# Designing a minibinder against D-threonate kinase

The target, from the D-threonate kinase of Acetonema longum: MVAGSVSSVTRGQIDRLLQDGYQLVEIEVSEYLPWREAQALPLLAQLEERLSQGQKLVIASGYQPEAVERAKQAGAKLGLGAVQVSELIAQMLGWLGANLLNKQEVTGVVLTGGDTAVAVCRALGVTGIHILEEIAPGIPLGLMTTNGGKTLKVVTKAGAFGNPDALVKASHKLQQRM

The starting minibinder, 76 residues long: QEYIDLDGQSDEIKEKLREMSEDDLQYLKDFFKEYGMDLDEDMTAEEFREYMIDNANDIMLIGGVRILQKIQKRRR

Here is the predicted structure of the unmutated complex.
Amino acid sequence: MVAGSVSSVTRGQIDRLLQDGYQLVEIEVSEYLPWREAQALPLLAQLEERLSQGQKLVIASGYQPEAVERAKQAGAKLGLGAVQVSELIAQMLGWLGANLLNKQEVTGVVLTGGDTAVAVCRALGVTGIHILEEIAPGIPLGLMTTNGGKTLKVVTKAGAFGNPDALVKASHKLQQRM
Amino acid sequence: QEYIDLDGQSDEIKEKLREMSEDDLQYLKDFFKEYGMDLDEDMTAEEFREYMIDNANDIMLIGGVRILQKIQKRRR
Repeated sequence: MVAGSVSSVTRGQIDRLLQDGYQLVEIEVSEYLPWREAQALPLLAQLEERLSQGQKLVIASGYQPEAVERAKQAGAKLGLGAVQVSELIAQMLGWLGANLLNKQEVTGVVLTGGDTAVAVCRALGVTGIHILEEIAPGIPLGLMTTNGGKTLKVVTKAGAFGNPDALVKASHKLQQRM
Repeated sequence: QEYIDLDGQSDEIKEKLREMSEDDLQYLKDFFKEYGMDLDEDMTAEEFREYMIDNANDIMLIGGVRILQKIQKRRR
């Protein structure tokens, strides 16, 4: 799962997902500004190893109040406004997500936050999503094809939607054979 | 068979929201509240417009182009 701009609604949903055996990878955004891919190669290698060991990961930009403030202050030192910082976070999460989805035997992904979802899709070369069904209001399940020809199941969740179980249900839906 | 085209629907949604009347915005707000969006009840129509523009990618991914077109067709 890849999550950016974690709202209070999504935070509670992540907490429930962590109770279902997912492990949180909370990224300290201030360490990756200005964004360059080379800075994150060690993190990518670590995440690839954890996935190869069978870990289920939630990859999120740091969403605790102090982590958000550190990211804002780091951006300000570089002359970046809140919008520009958010765009860089999406680029970072998109790059990480795309690399993990391309190099692993992964068949599905949950993406929360519309900007993060678009960033991951663009990094994969995905131009559109075919909607298969709606798991719950605001939570579609779809199919997408990467520019490398790989077909992935995707669940997206708009940040303001879903009950506390939404991400657990999405995760279970992706594990089901279609 | 809904297909979400990632190459432009977000901009289309933003344009439609910028043009939308306050009455239509209030209707859209009520629609999304009923649909399950967690919205602040005290949000004004203009605050809602800005919120939706800022979150246009979320709206796109749930079929927002179709939803906004349906709202505009109600207007007569």

The site combines a strand running from target Gly128 to Ile131, a helix bearing Gly114 to Cys121, and loops around Pro137 and Phe161. At the start, the binder's N-terminal segment pairs with that strand through backbone hydrogen bonds. Its fourth helix lies against target Gly114 and Thr156, while its second helix and the following loop meet Phe161. Below, Val9 and all residues numbered above 100 belong to the target, and the rest to the binder.

Every effect described is computed from a predicted interface, so neither structures nor outcomes are measurements. Each round is compared with the working design, the best so far.

## Round 1: Trp32 and Ala61

With tryptophan in place of Phe32 and alanine in place of Leu61, the binder underperforms the starting design by a wide margin in silico. Phe32 only grazes target Phe161, while Leu61 rests on Thr156. The variant cannot be placed reliably on the target, so its contacts are unknown. Added bulk at 32 or lost packing at 61 could be responsible.

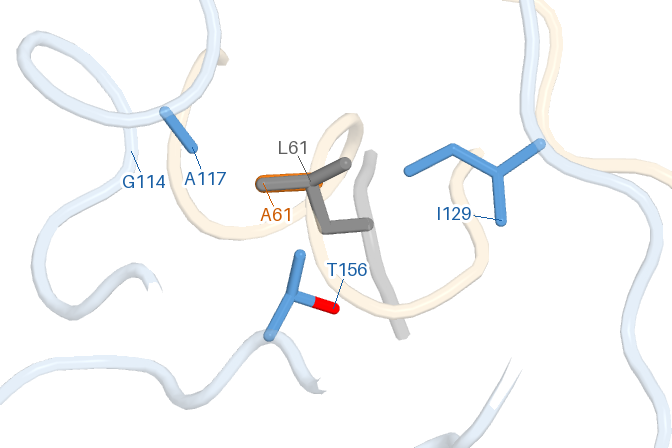
Alanine in place of Leu61 near target Gly114, Ala117 and Thr156, with the old side chain gray, the new one orange and target residues blue. Dashes in these pictures mark polar contacts in a single prediction; the text goes by what most predictions agree on, which may be fewer bonds.

## Round 2: Phe58 and Ile60

Phenylalanine in place of Asp58, with isoleucine in place of Met60, also underperforms heavily. Asp58 hydrogen-bonds to the backbone of target Gly114 and touches Ala158, whereas Met60 hardly reaches Val118. Again no dependable binding geometry emerges. A phenyl ring cannot supply aspartate's hydrogen bond, a plausible cost, though the two replacements are not separated.

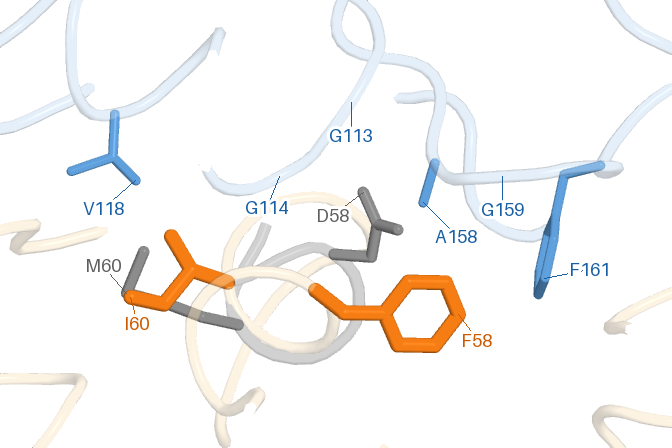
Phenylalanine in place of Asp58 and isoleucine in place of Met60, near target Gly114, Val118 and Ala158.

## Round 3: Phe6, Asn35, Ile61 and Met62

This round puts phenylalanine in place of Leu6, asparagine in place of Tyr35, isoleucine in place of Leu61 and methionine in place of Ile62. The combination outperforms the start in silico and becomes the working design.

Phe6 keeps leucine's contacts and adds target Val118 and Ile129, spanning helix and strand. Ile61 extends beyond Thr156 to Gly114, Ala117 and Lys157, and its backbone hydrogen-bonds to Thr156. Flexible Met62 adds Ala158 to the existing contacts with Gly138 and Phe161. Asn35 gives up tyrosine's hydrogen bonds to Glu134 and Gly138, but stays on Phe161 and gains a backbone bond with Gly162. Elsewhere, binder Ile4 now leans on Ile129, and Lys70 forms a salt bridge with Glu134. Broader nonpolar packing may explain the gain, but no single replacement can be credited.

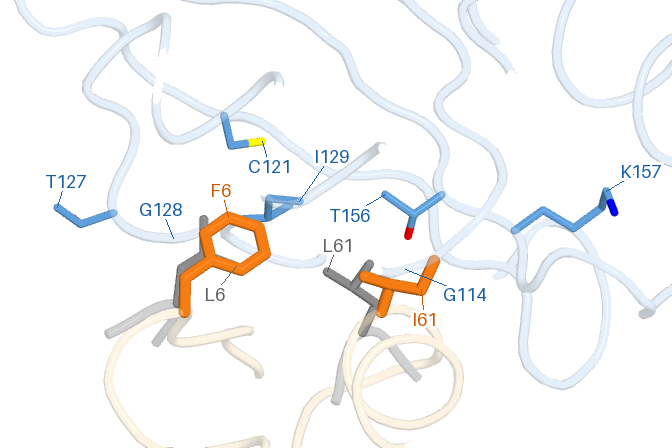
Phenylalanine in place of Leu6 and isoleucine in place of Leu61, near target Gly114, Cys121, Ile129 and Thr156.

## Round 4: Asp50 and Val62

Aspartate in place of Glu50 and valine in place of Met62 together underperform the working design. Position 50 has no lasting target contact, and valine meets the same residues as methionine. However, binder Ile61 trades target Lys157 for Gly113, Ile4 stops packing against Ile129, and the Lys70 salt bridge disappears. The short, branched valine may seat the helix differently.

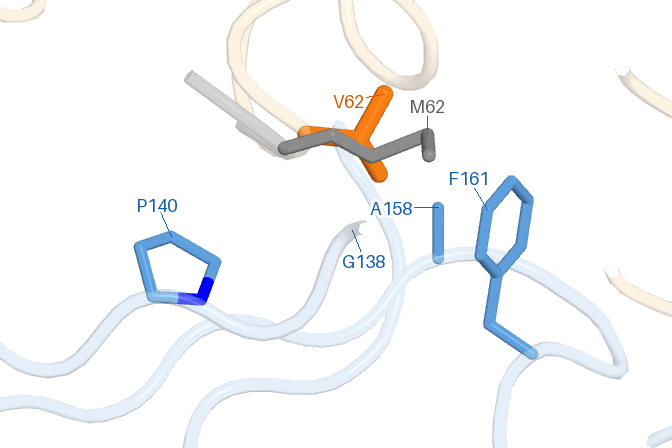
Valine in place of Met62, beside target Gly138, Ala158 and Phe161.

## Round 5: Met7 and Pro70

A variant with methionine in place of Asp7 and proline in place of Lys70 underperforms in silico. Met7 makes fuller contact with target Thr127, but Pro70 cannot pair with Glu134, and binder Ile61 slips off Ala117. Proline lacks a backbone amide hydrogen, so it may also disturb the binder's fifth helix.

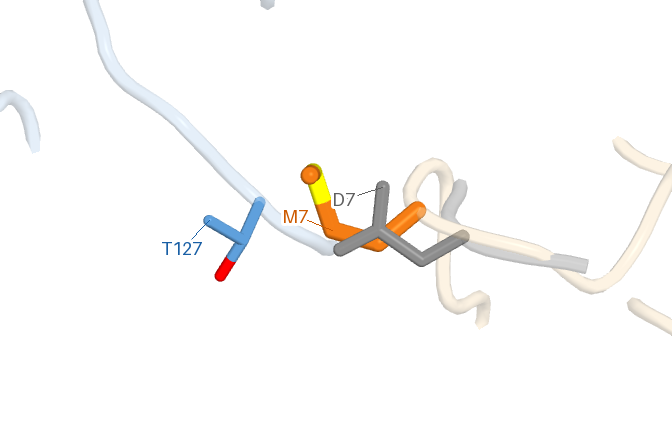
Methionine in place of Asp7, next to target Thr127.

## Round 6: Val4 and Val61

Putting valine in place of both Ile4 and Ile61 makes the design underperform. Val4 retains its backbone bond to target Ile129 but no longer packs against it. Val61 gains Ala158 while losing Ala117 and Lys157. Each side chain keeps its branching and sheds one carbon, suggesting that reach matters at one or both positions.

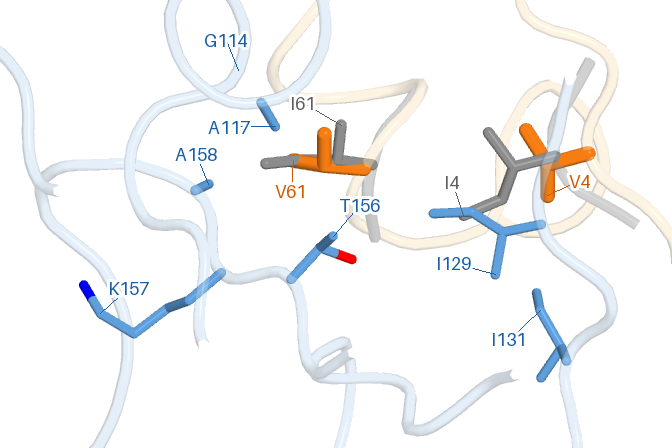
Valine in place of Ile4 and Ile61, among target Ala117, Ile129, Ile131 and Thr156.

## Round 7: Tyr1 and Leu31

Next come tyrosine in place of Gln1 and leucine in place of Phe31, a pair that underperforms in silico. Either residue at position 1 only skims the target. Phe31, in the second helix, lies against target Pro137, a contact leucine fails to hold. The Asn35 backbone bond to Gly162 and the Lys70 salt bridge also go. Aromatic rings stack well on proline, which may be the advantage of Phe31.

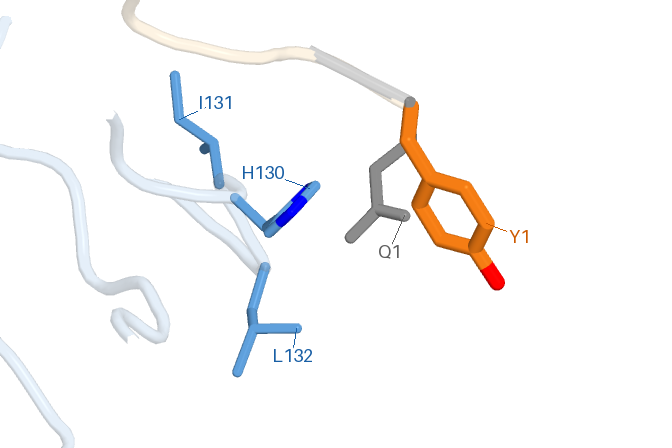
Tyrosine in place of Gln1, near target His130, Ile131 and Leu132.

## Round 8: Ile37 and Leu61

The design underperforms with isoleucine in place of Met37 and leucine in place of Ile61. In its loop, Ile37 keeps target Phe161 and adds Ala160. Leu61, the starting residue, preserves most of isoleucine's contacts but misses Lys157. Side-chain shape at 61 may matter even at equal size, although position 37 could also carry the cost.

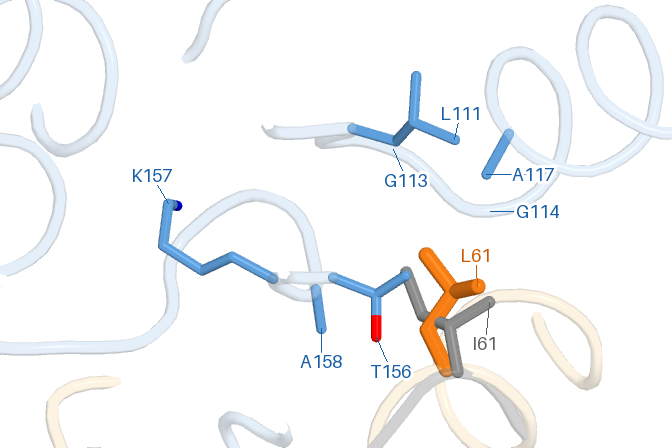
Leucine in place of Ile61, near target Gly114, Ala117, Thr156 and Lys157.

## Round 9: Ala10 and Asp63

Alanine in place of Ser10, combined with aspartate in place of Gly63, outperforms the working design in silico, and both are carried forward. Asp63 settles against target Ile131, which glycine scarcely reaches from this loop. Ala10 has no stable target contact but may favor the first helix.

The gain comes despite losing the Lys70 salt bridge, Ile4's packing on Ile129 and Phe6's on Val118. Those contacts therefore look dispensable, and are weak explanations for the earlier setbacks.

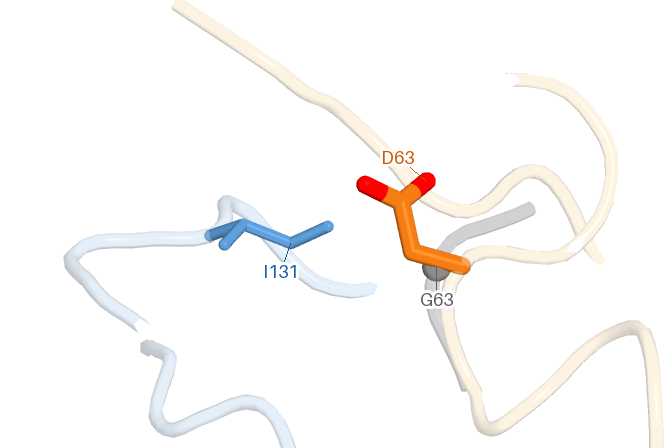
Aspartate in place of Gly63, beside target Ile131.

## Round 10: Gln2 and Trp6

With glutamine in place of Glu2 and tryptophan in place of Phe6, the variant underperforms. Gln2 engages target Ile131 just as glutamate does. Trp6 keeps the backbone bond to Thr127 and reaches Val118, but leaves Val126. The larger ring may fit less comfortably between helix and strand, though this exchange of contacts does not establish a cause.

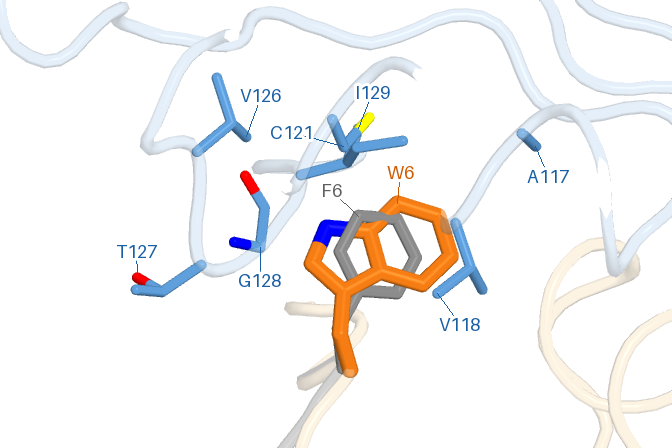
Tryptophan in place of Phe6, near target Val118, Cys121, Val126 and Ile129.

## Round 11: Leu33 and Val71

Leucine in place of Lys33 and valine in place of Ile71 yield a variant that outperforms in silico and takes over as the working design. Neither helical position contacts the target consistently, before or after. Binder Asp38 regains a contact with target Val9 that it has in the starting design, so the benefit may be indirect, through the arrangement of the binder's helices.

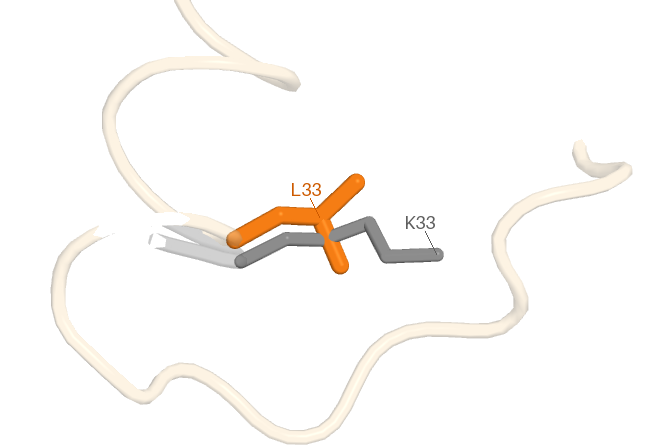
Leucine in place of Lys33, with no target residue near enough to draw.

## Round 12: Pro45 and Gly63

Proline in place of Ala45, along with glycine in place of Asp63, underperforms severely. Returning to glycine removes most of this position's contact with target Ile131, although binder Ile4 recovers its packing on Ile129. Pro45 makes no persistent target contact but could distort the third helix. The outcome is consistent with a useful Asp63 without proving it.

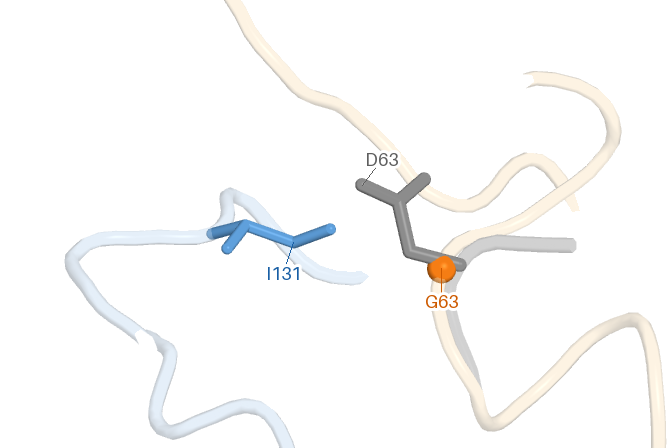
Glycine in place of Asp63, beside target Ile131.

## Round 13: Val2, His3, Tyr36 and Ile57

Here the binder takes valine in place of Glu2, histidine in place of Tyr3, tyrosine in place of Gly36 and isoleucine in place of Asn57. It underperforms in silico.

Val2 preserves the contacts with target Ile131, but each other replacement removes a hydrogen bond. His3 loses tyrosine's bond to the Gly128 backbone and only brushes the strand. Tyr36 loses the backbone bond to Gly162, perhaps because the loop needs glycine's flexibility. Ile57 stays on Gly114 but has no polar group for Asp115. Any of these losses could contribute.

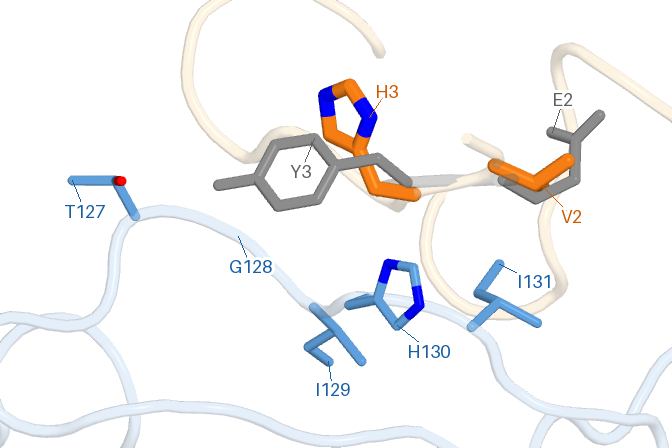
Histidine in place of Tyr3 and valine in place of Glu2, along target Thr127 to Ile131.

## Round 14: Pro2 and Lys51

Given proline in place of Glu2 and lysine in place of Tyr51, the binder outperforms the working design in silico, and both replacements stay. Pro2 retains the packing and backbone bond with target Ile131, since proline's carbonyl can still accept a hydrogen bond. Position 51 remains off the interface. The unchanged contacts do not explain the gain, though proline might stiffen the N-terminus in a useful shape.

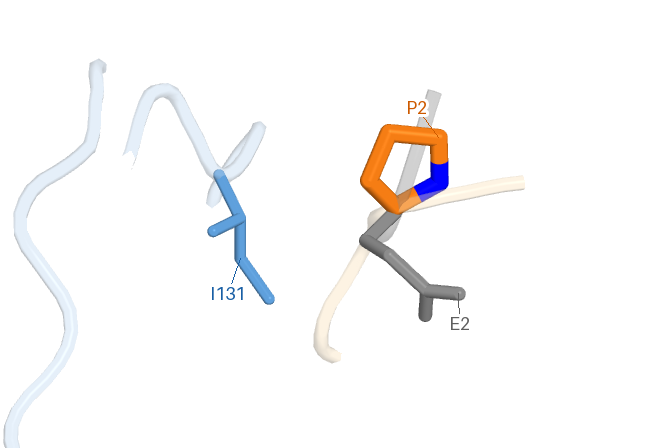
Proline in place of Glu2, next to target Ile131.

## Round 15: Ala4 and Glu5

Alanine in place of Ile4 plus glutamate in place of Asp5 underperforms. Ala4 keeps the backbone bond with target Ile129 and packs there, but no longer reaches Ile131. Binder Tyr3 loses its bond to Gly128, while position 5 stays marginal. This strand seems to need a substantial nonpolar side chain alongside its backbone pairing.

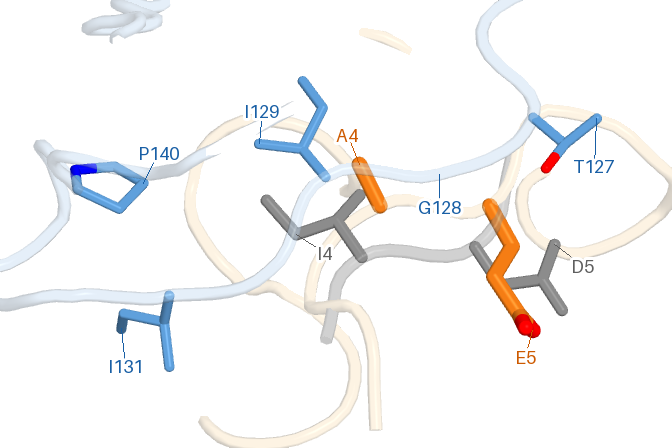
Alanine in place of Ile4 and glutamate in place of Asp5, near target Thr127, Ile129 and Ile131.

## Round 16: Glu63 and Val66

The variant carrying glutamate in place of Asp63 and valine in place of Arg66 greatly underperforms in silico. Glu63 keeps target Ile131 and adds Pro140, but brings its negative charge close to Glu134. Meanwhile, Val66 abolishes arginine's salt bridge to that same glutamate. Swapping attraction for repulsion is a likely cause, and the binder also loses the Phe31 contact with Pro137 and the Gly36 bond to Gly162.

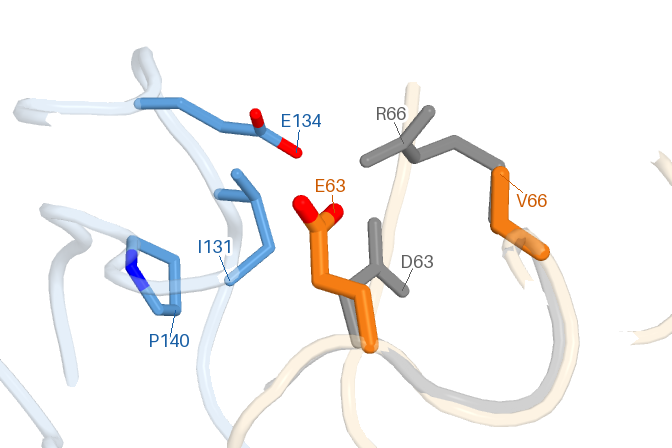
Glutamate in place of Asp63 and valine in place of Arg66, near target Ile131, Glu134 and Pro140.

## Round 17: Asp35 and Ala62

Aspartate in place of Asn35 and alanine in place of Met62 likewise underperform by a large margin. Asp35 loses target Phe161, and the short Ala62 loses Ala158. Binder Phe31, Gly36 and Asp38 let go of Pro137, Gly162 and Val9, respectively. New contacts from Phe32 to Phe161 and from Met37 to Ala160 apparently cannot make up for this rearrangement.

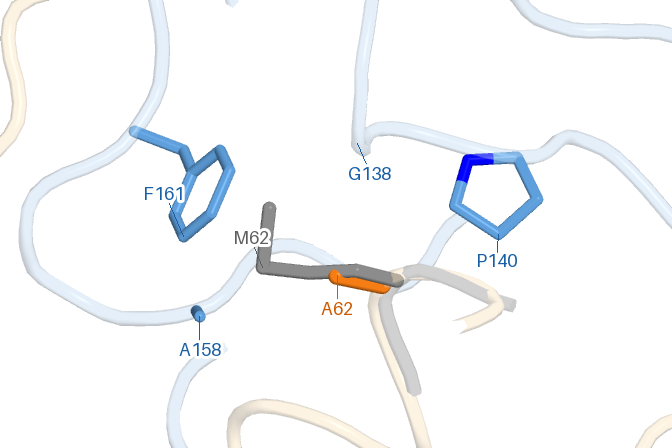
Alanine in place of Met62, beside target Gly138, Ala158 and Phe161.

## Round 18: Leu51 and Ala61

With leucine in place of Lys51 and alanine in place of Ile61, the binder underperforms in silico. Position 51 still has no regular target partner. Ala61 keeps its backbone bond to target Thr156 but forfeits all of isoleucine's packing on Gly113, Gly114, Ala117, Thr156 and Lys157. A methyl group is probably too small to cover this patch.

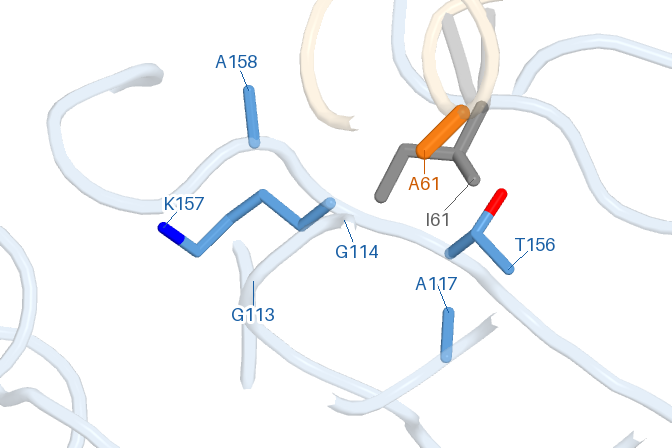
Alanine in place of Ile61, near target Gly114, Ala117, Thr156 and Lys157.

## What this target wants from a binder

The best design overall comes from round 14 and far outperforms the start in silico, with a confidently predicted interface. It carries Pro2, Phe6, Ala10, Leu33, Asn35, Lys51, Ile61, Met62, Asp63 and Val71.

Its sequence: QPYIDFDGQADEIKEKLREMSEDDLQYLKDFFLENGMDLDEDMTAEEFREKMIDNANDIMIMDGVRILQKVQKRRR

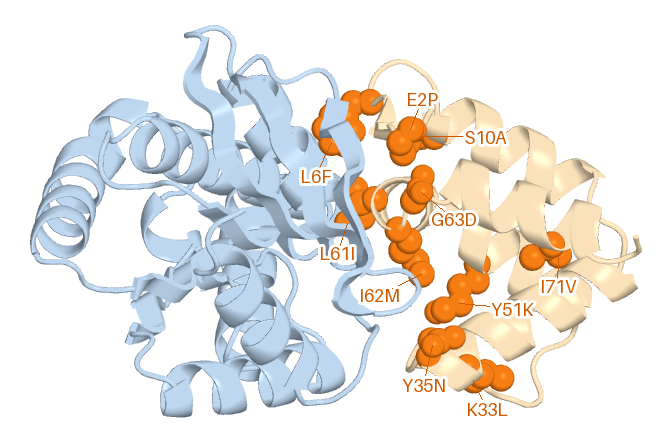
The whole final complex, with the target pale blue, the binder pale orange and side chains that differ from the start as orange spheres.

Along the target strand, the predictions favor backbone pairing from binder positions 2, 4 and 6, backed by packing from Pro2, Tyr3, Ile4 and Phe6. In the fourth helix, they favor isoleucine at 61 between target Gly114 and Thr156, long, flexible methionine at 62 against Ala158 and Phe161, and hydrogen-bonding side chains at 57 and 58.

At the target loops, the preferred design sets aromatic Phe31 on Pro137, neutral Asn35 and Met37 on Phe161, and the backbones of Gly36 and Asp38 against Gly162 and Ala160. Short Asp63 meets target Ile131, while positive Arg66 answers Glu134.

The predictions disfavor smaller side chains at 4, 61 or 62, tryptophan at 6, an aromatic ring at 58, proline at helical positions 45 and 70, and negative charge close to target Glu134. Because replacements always come in groups here, each single-position preference remains an inference.